This site on a bacterial NAD-dependent protein deacylase mixes aromatic and aliphatic side chains with charged groups and exposed loop backbone. A binder has to cover the greasy surfaces while finding partners for the polar groups it buries between them. The starting design is a 65-residue minibinder of three helices. Every structure and effect described here is computed, not measured.

Target sequence: MGQAEIPQELAGALRSAHAVAALTGSGVSAESGVPTFRDAQTGLWERFDPQELATPEAFSRDPKLVWEWYSWRRGLVARAEPNPAHRTLAELERRVPRFTLITQNVDGLHRRAGSENVIELHGNILRTVCSAERIPREPGEGSPPRCPHCGAPLRPDVVWFGEALPPGALEEASEAARGCELFLCVGTSGLVYPAAGLPREASEAGALLVEINPERTPLTPLADFVLCGRAGEVLPALFTAAFPGG

Starting binder: MTKLEQIYQWLYVIEDQFIFLGNNEVARQVRRLMIDIAENRAGMDPKELRKEAREEILEIVKANE

Modelled complex:
Amino acid sequence: MGQAEIPQELAGALRSAHAVAALTGSGVSAESGVPTFRDAQTGLWERFDPQELATPEAFSRDPKLVWEWYSWRRGLVARAEPNPAHRTLAELERRVPRFTLITQNVDGLHRRAGSENVIELHGNILRTVCSAERIPREPGEGSPPRCPHCGAPLRPDVVWFGEALPPGALEEASEAARGCELFLCVGTSGLVYPAAGLPREASEAGALLVEINPERTPLTPLADFVLCGRAGEVLPALFTAAFPGG
Amino acid sequence: MTKLEQIYQWLYVIEDQFIFLGNNEVARQVRRLMIDIAENRAGMDPKELRKEAREEILEIVKANE
Repeated sequence: MGQAEIPQELAGALRSAHAVAALTGSGVSAESGVPTFRDAQTGLWERFDPQELATPEAFSRDPKLVWEWYSWRRGLVARAEPNPAHRTLAELERRVPRFTLITQNVDGLHRRAGSENVIELHGNILRTVCSAERIPREPGEGSPPRCPHCGAPLRPDVVWFGEALPPGALEEASEAARGCELFLCVGTSGLVYPAAGLPREASEAGALLVEINPERTPLTPLADFVLCGRAGEVLPALFTAAFPGG
Repeated sequence: MTKLEQIYQWLYVIEDQFIFLGNNEVARQVRRLMIDIAENRAGMDPKELRKEAREEILEIVKANE
């Protein structure tokens, strides 16, 4: 098949929609091309299991190691660039009266691309919070730095394995899913709850469900439109089809 | 959250870590493993499934060193 062929009925639905929501997952972040890390001195390449570095328990056991791991990841994320998928989603927000972007990604690339109405379900790796108060703090000296108000270690503002999502984030996302005319599932497996429930909520409320993914997923049978391809190629094609005058 | 759903979350975190280590090939294969589990192995005992998945991830990492 050639370049993404956009069904005319989908392009028309997007053009006329008053409310659209999008759910993005790791597949969108993967297209931004972080340089490969090969520093064997850290040994961190071998510590892929979340129990090692991505749980509250890991942080309690070795707060310095976890803080340094996330500080290092922040450096890699800072070098990544928004890709055409990020940029197109930001442009869609400017064209659609109510556009809500719901992301499982923690890299902040949607906001860097210009998206403003973003629900960050898993937090944002570039933010730092007090581990006890869970409110934003500027990191000072230390590994990890300490909260100037309560003395607790500061931590990255991300949802670790086994933690609850940010208060109110899922409710806001669910409200957007139930209230939209189109729901775009972009670069997500459809398996990671609670976000995986949002496409079904949207479909049950009457939204057209659009899957954008290079491969089939468990969401594919639920989708009204399946656009197979890379998000950075498919989303610009969809935008152009819906808004041909630019 | 079911034990199977916890396995999917666990795999997602692993995939994300490899994306931000710049190893998209490992990340892609972890995602394929997640989907394969959902399609073909969802009925397995979750403890055994997690053990098998961990071993498969180690093999993926070795193959892409």

Each round makes one edit to the parent, the best design up to that point.

In round 1, the R32V variant should, by prediction, bind far less tightly than the parent. Binder R32, on helix 2, lies against target E215 and forms a salt bridge with it. Valine has neither the reach nor the charge for this, which may explain why the variant finds no reliable pose.

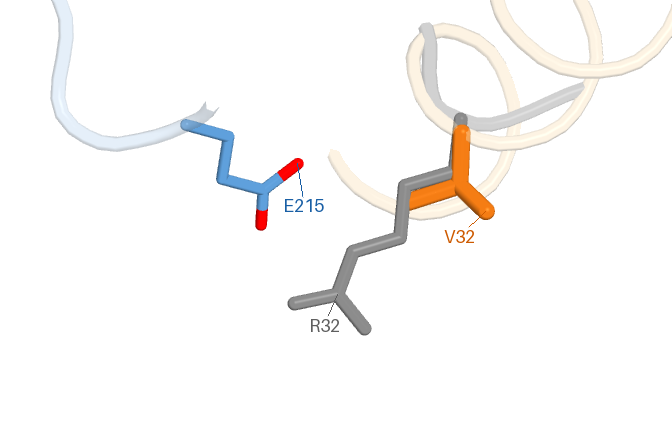
R32V laid onto the parent's pose near target E215, with the old side chain gray, the new one orange and target residues blue. Throughout, dashed lines are the polar contacts of just the one model drawn; the text follows the consensus of the predictions, so the two can differ.

Round 2 brings E39L, and predicted binding is diminished. The helix 2 glutamate has no consistent partner, whereas leucine meets target P218 and binder R31 gains target T188. Helix 1, however, loses the packing of W10 on target D49 and of F20 on target S29, which may outweigh those gains.

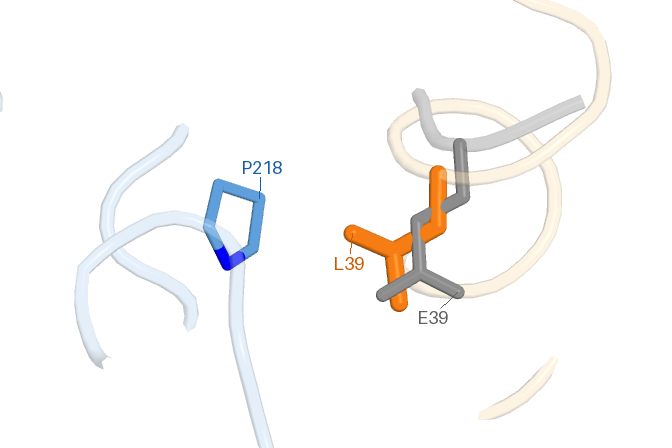
E39L beside target P218.

According to the model, F20E in round 3 sharply decreases binding. The helix 1 phenylalanine nestles among target S29, V34, V77 and D107, and with glutamate no dependable pose emerges. Replacing the ring probably forfeits nonpolar packing and puts an acid near another acid.

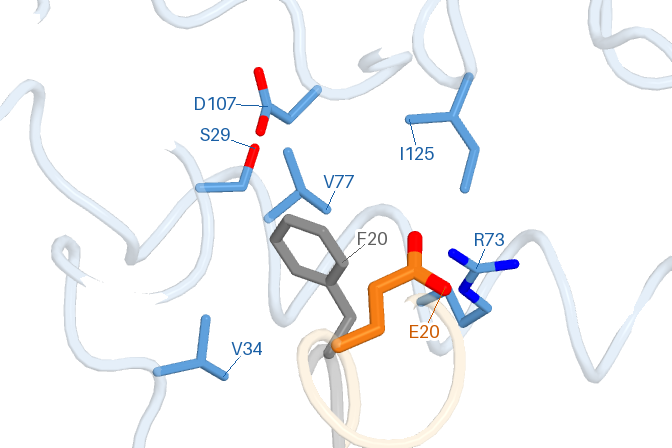
F20E laid onto the parent's pose among target S29, V34, R73, V77, D107 and I125.

In round 4, N23E is expected to show binding on par with the parent, which stays in place. The loop asparagine only grazes target W45. Glutamate forms a salt bridge with target R38 and hydrogen-bonds to and rests against target Q41. Perhaps these pairings merely replace equally good ones with water.

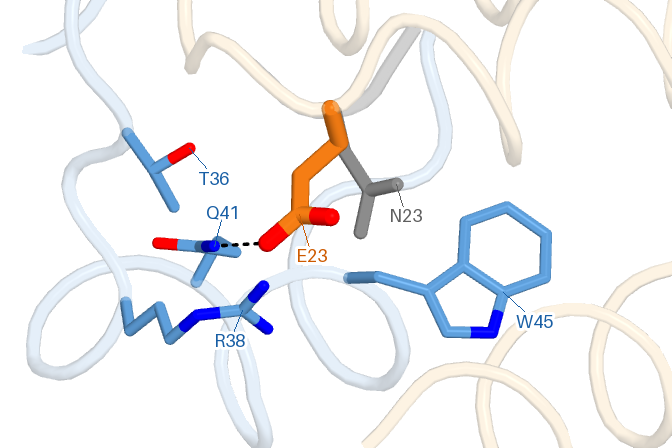
N23E with target T36, R38, Q41 and W45.

From the prediction for round 5, it would seem that F20K leaves affinity lower. The binder adopts another pose, in which lysine keeps none of the ring's contacts and finds no lasting new one. Since both charges fare poorly, the pocket probably needs a bulky nonpolar group.

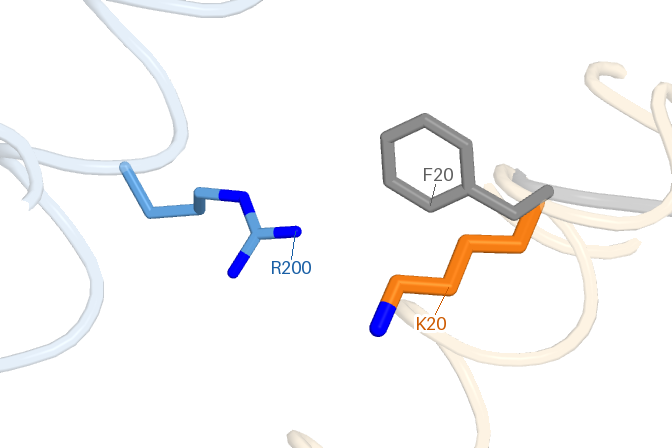
F20K near target R200, with the old binder laid onto the new pose.

With I14V in round 6, the model suggests that binding would be improved. The helix 1 isoleucine touches target F48 and P50, while valine keeps P50 and trades F48 for W45. Binder W10 also shifts its packing from target D49 to W45, and binder V13 and F20 gain target F161 and L76 respectively. One carbon fewer may let the helix settle more closely. I14V becomes the parent.

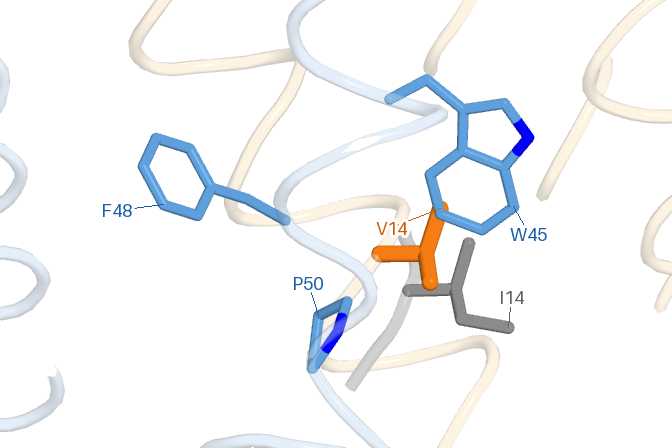
I14V with target W45, F48 and P50.

In round 7, M34Q should bind much less tightly in the model. Binder M34, on helix 2, lies against target L191. Glutamine is similar in length but holds no stable contact, and the pose changes. Its polar amide is presumably a poor partner for leucine.

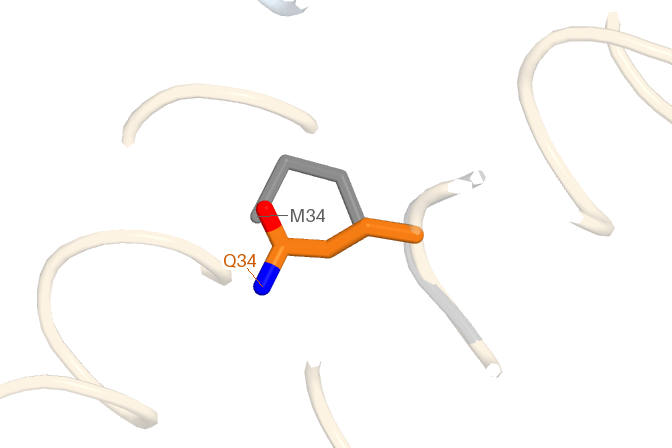
M34Q, with the old binder laid onto the new pose and no target residue close enough to draw.

Round 8 tests Y12F, and computed binding is greatly diminished. The helix 1 tyrosine sits against target S26, Q104 and V192, hydrogen-bonding to the Q104 backbone and to N105. Phenylalanine retains the packing on Q104 and V192 but loses S26 and both hydrogen bonds. Only the hydroxyl differs, so it appears to be a key polar anchor.

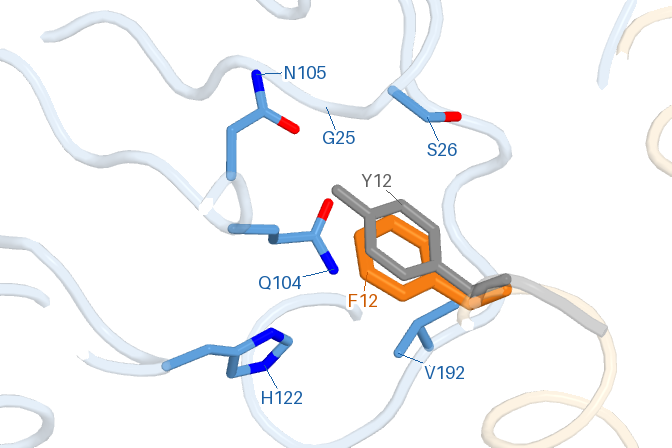
Y12F among target G25, S26, Q104, N105, H122 and V192.

According to the model, R31Y in round 9 strongly decreases binding. In this parent, the helix 2 arginine hydrogen-bonds to target N213 and the backbone of target T188. Tyrosine keeps N213 and leans on target S189, but drops the backbone bond. Although binder Q6 gains target F161, binder W10 loses target W45 and D49, and binder V13 loses target P50. The rigid ring may disturb how helix 1 sits.

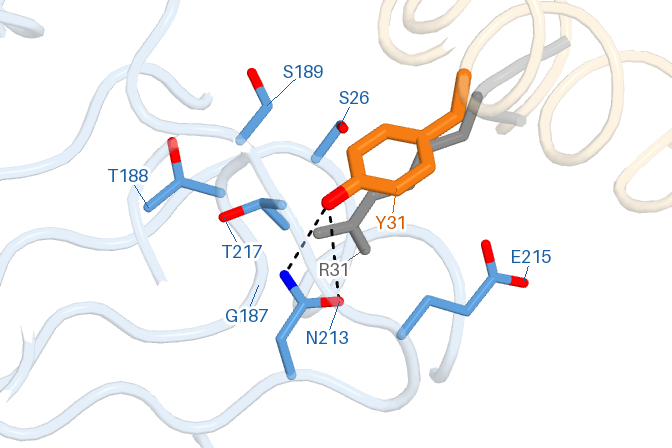
R31Y with target S26, G187, T188, S189, N213, E215 and T217.

In round 10, V13A is expected to bind about as well as the parent and is not carried forward. Valine, on helix 1, touches target P50 and F161, while alanine reaches only P50. The backbone of binder L21 gains a hydrogen bond to target Q41. Valine's hold on F161 seems either modest or offset by that bond.

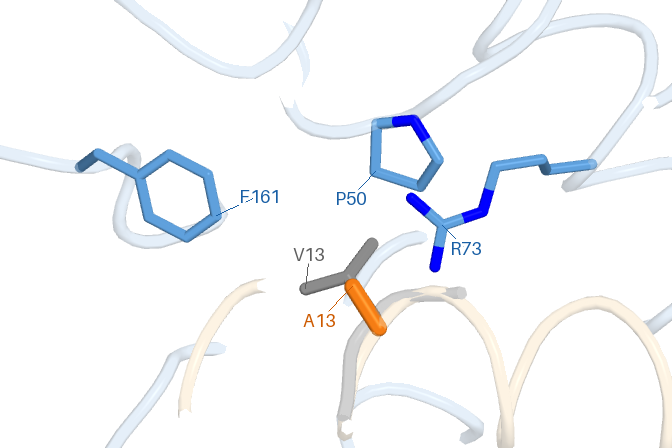
V13A near target P50, R73 and F161.

The prediction for V14Y in round 11 leaves affinity far lower. Valine fits against target W45 and P50, but the tyrosine variant cannot be placed with confidence. Given that valine also outperforms isoleucine, space here is probably tight.

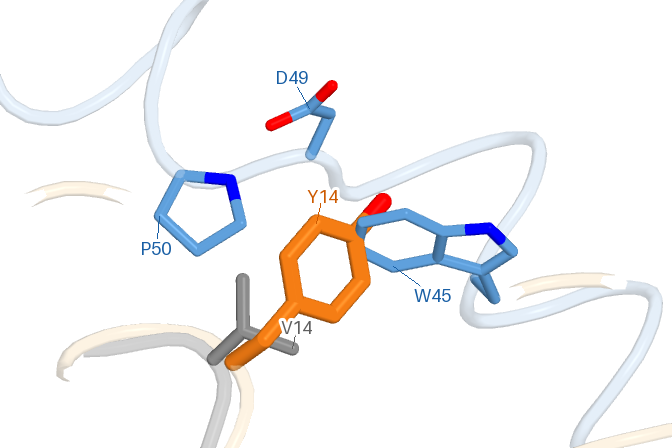
V14Y laid onto the parent's pose beside target W45, D49 and P50.

With E65Q in round 12, modelled binding would be badly compromised. The binder's C-terminal glutamate rests on target A40 and hydrogen-bonds to target T42 and the Q41 and T42 backbone. Glutamine holds none of these steadily, and binder W10, F18 and F20 lose target Q51, W45 and L76 respectively. Why so mild a change spreads so far is unclear.

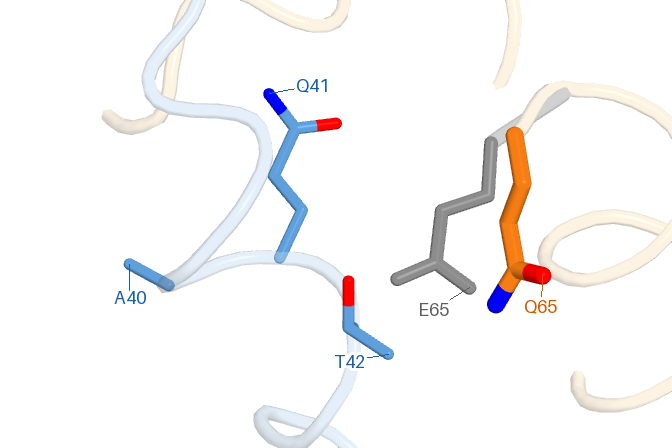
E65Q with target A40, Q41 and T42.

In round 13, I19M should bind far less tightly, by the model's account. The helix 1 isoleucine covers target S26, S29 and A30, whereas methionine yields no trustworthy pose. These small residues may suit a compact, branched partner better than a long, flexible one.

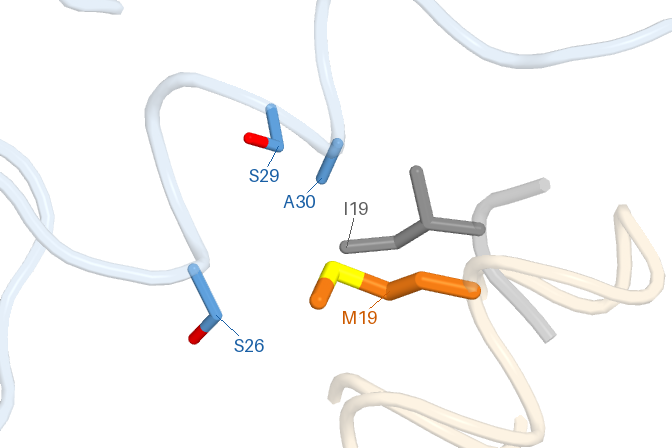
I19M with target S26, S29 and A30.

Round 14 introduces V13M, and predicted binding is enhanced. Methionine keeps valine's contacts with target P50 and F161 and extends to target A54. Binder W10, L21 and N24 also add contacts with target D49, Q41 and A30 respectively. Since alanine and valine perform alike, the benefit plausibly comes from filling space that neither reaches. The parent is now V13M/I14V.

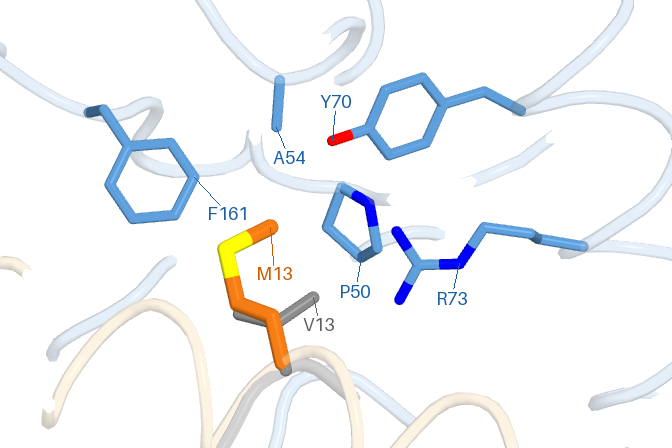
V13M among target P50, A54, Y70, R73 and F161.

According to the model, M34K in round 15 greatly decreases binding. Lysine still touches target L191, as methionine does, and binder Q9 gains target V192, but binder W10 and N24 lose their new packing on target D49 and A30. Together with the glutamine result, this suggests that contact with L191 helps only when the side chain is nonpolar.

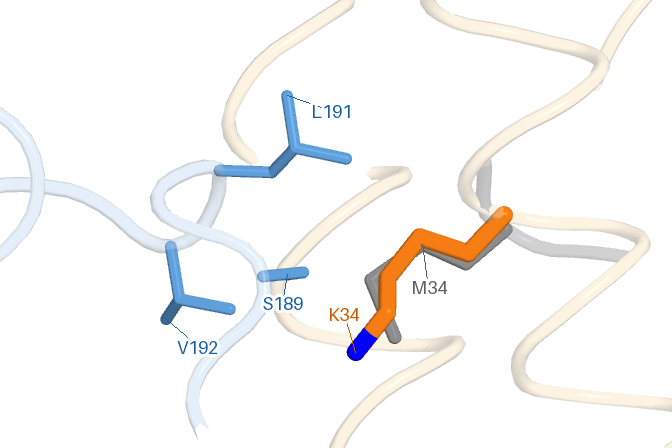
M34K near target S189, L191 and V192.

In round 16, E65Q on the current parent is expected to leave binding about level, and it is not adopted. This time glutamine stays on target A40 and hydrogen-bonds to the backbone of target Q41 and T42, much as glutamate does. The charge therefore cannot be a general requirement, and the earlier loss may reflect a less secure parent.

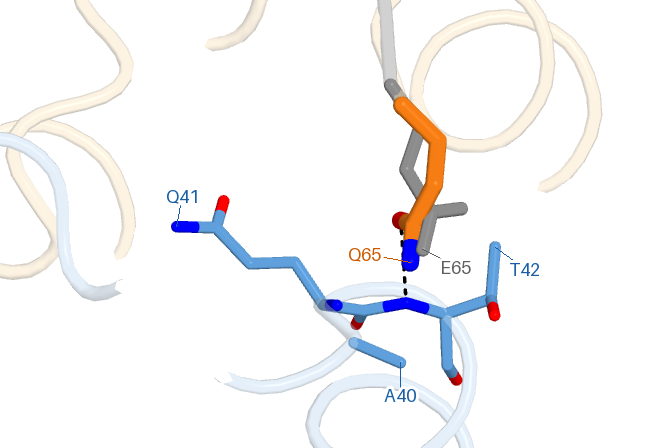
E65Q on the V13M/I14V parent, with target A40, Q41 and T42.

From the prediction for round 17, it would seem that Q9I leaves affinity much lower. The helix 1 glutamine lies against target F161, and with isoleucine no pose is credible. Branching close to the backbone may crowd the site, though the contacts do not settle this.

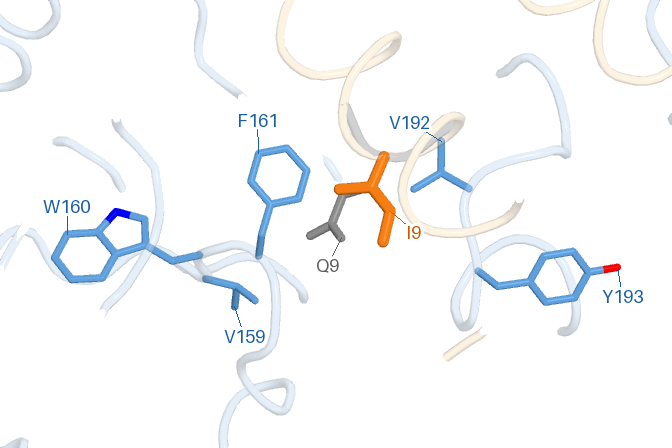
Q9I laid onto the parent's pose near target V159, W160, F161, V192 and Y193.

The best design overall is V13M/I14V, which has a confidently modelled interface and is predicted to bind far better than the start.

Its sequence: MTKLEQIYQWLYMVEDQFIFLGNNEVARQVRRLMIDIAENRAGMDPKELRKEAREEILEIVKANE

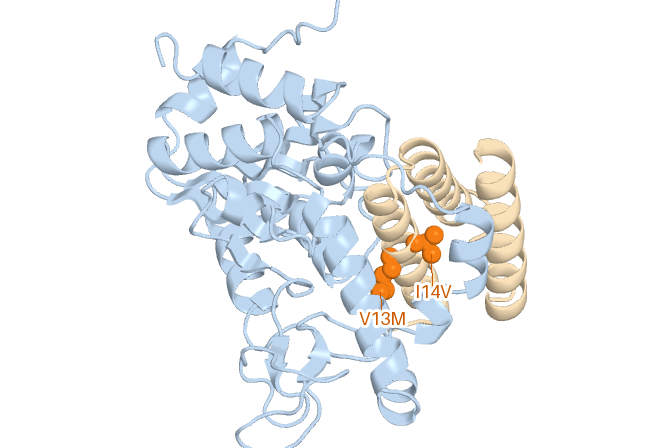
The whole final complex, with the target pale blue, the binder pale orange and the changed side chains as orange spheres.

The predictions favor a binder whose first helix matches the target closely in size and chemistry. They favor a long nonpolar side chain at position 13 reaching target A54 and F161, a small one at 14 against W45 and P50, isoleucine at 19 over S26, S29 and A30, and phenylalanine at 20 beside target V34 and V77. Binder Y12 should keep its hydroxyl for target Q104 and N105, and binder Q9 is best retained. On helix 2, they favor arginine at 31, arginine at 32 facing target E215, and methionine at 34 on target L191. Binder position 23 accepts glutamate, and 65 accepts glutamine only with M13 present. The changes to avoid are charge at 20, polarity at 34, bulk at 14, and new greasy contacts, as at 39, that come at the cost of helix 1 packing.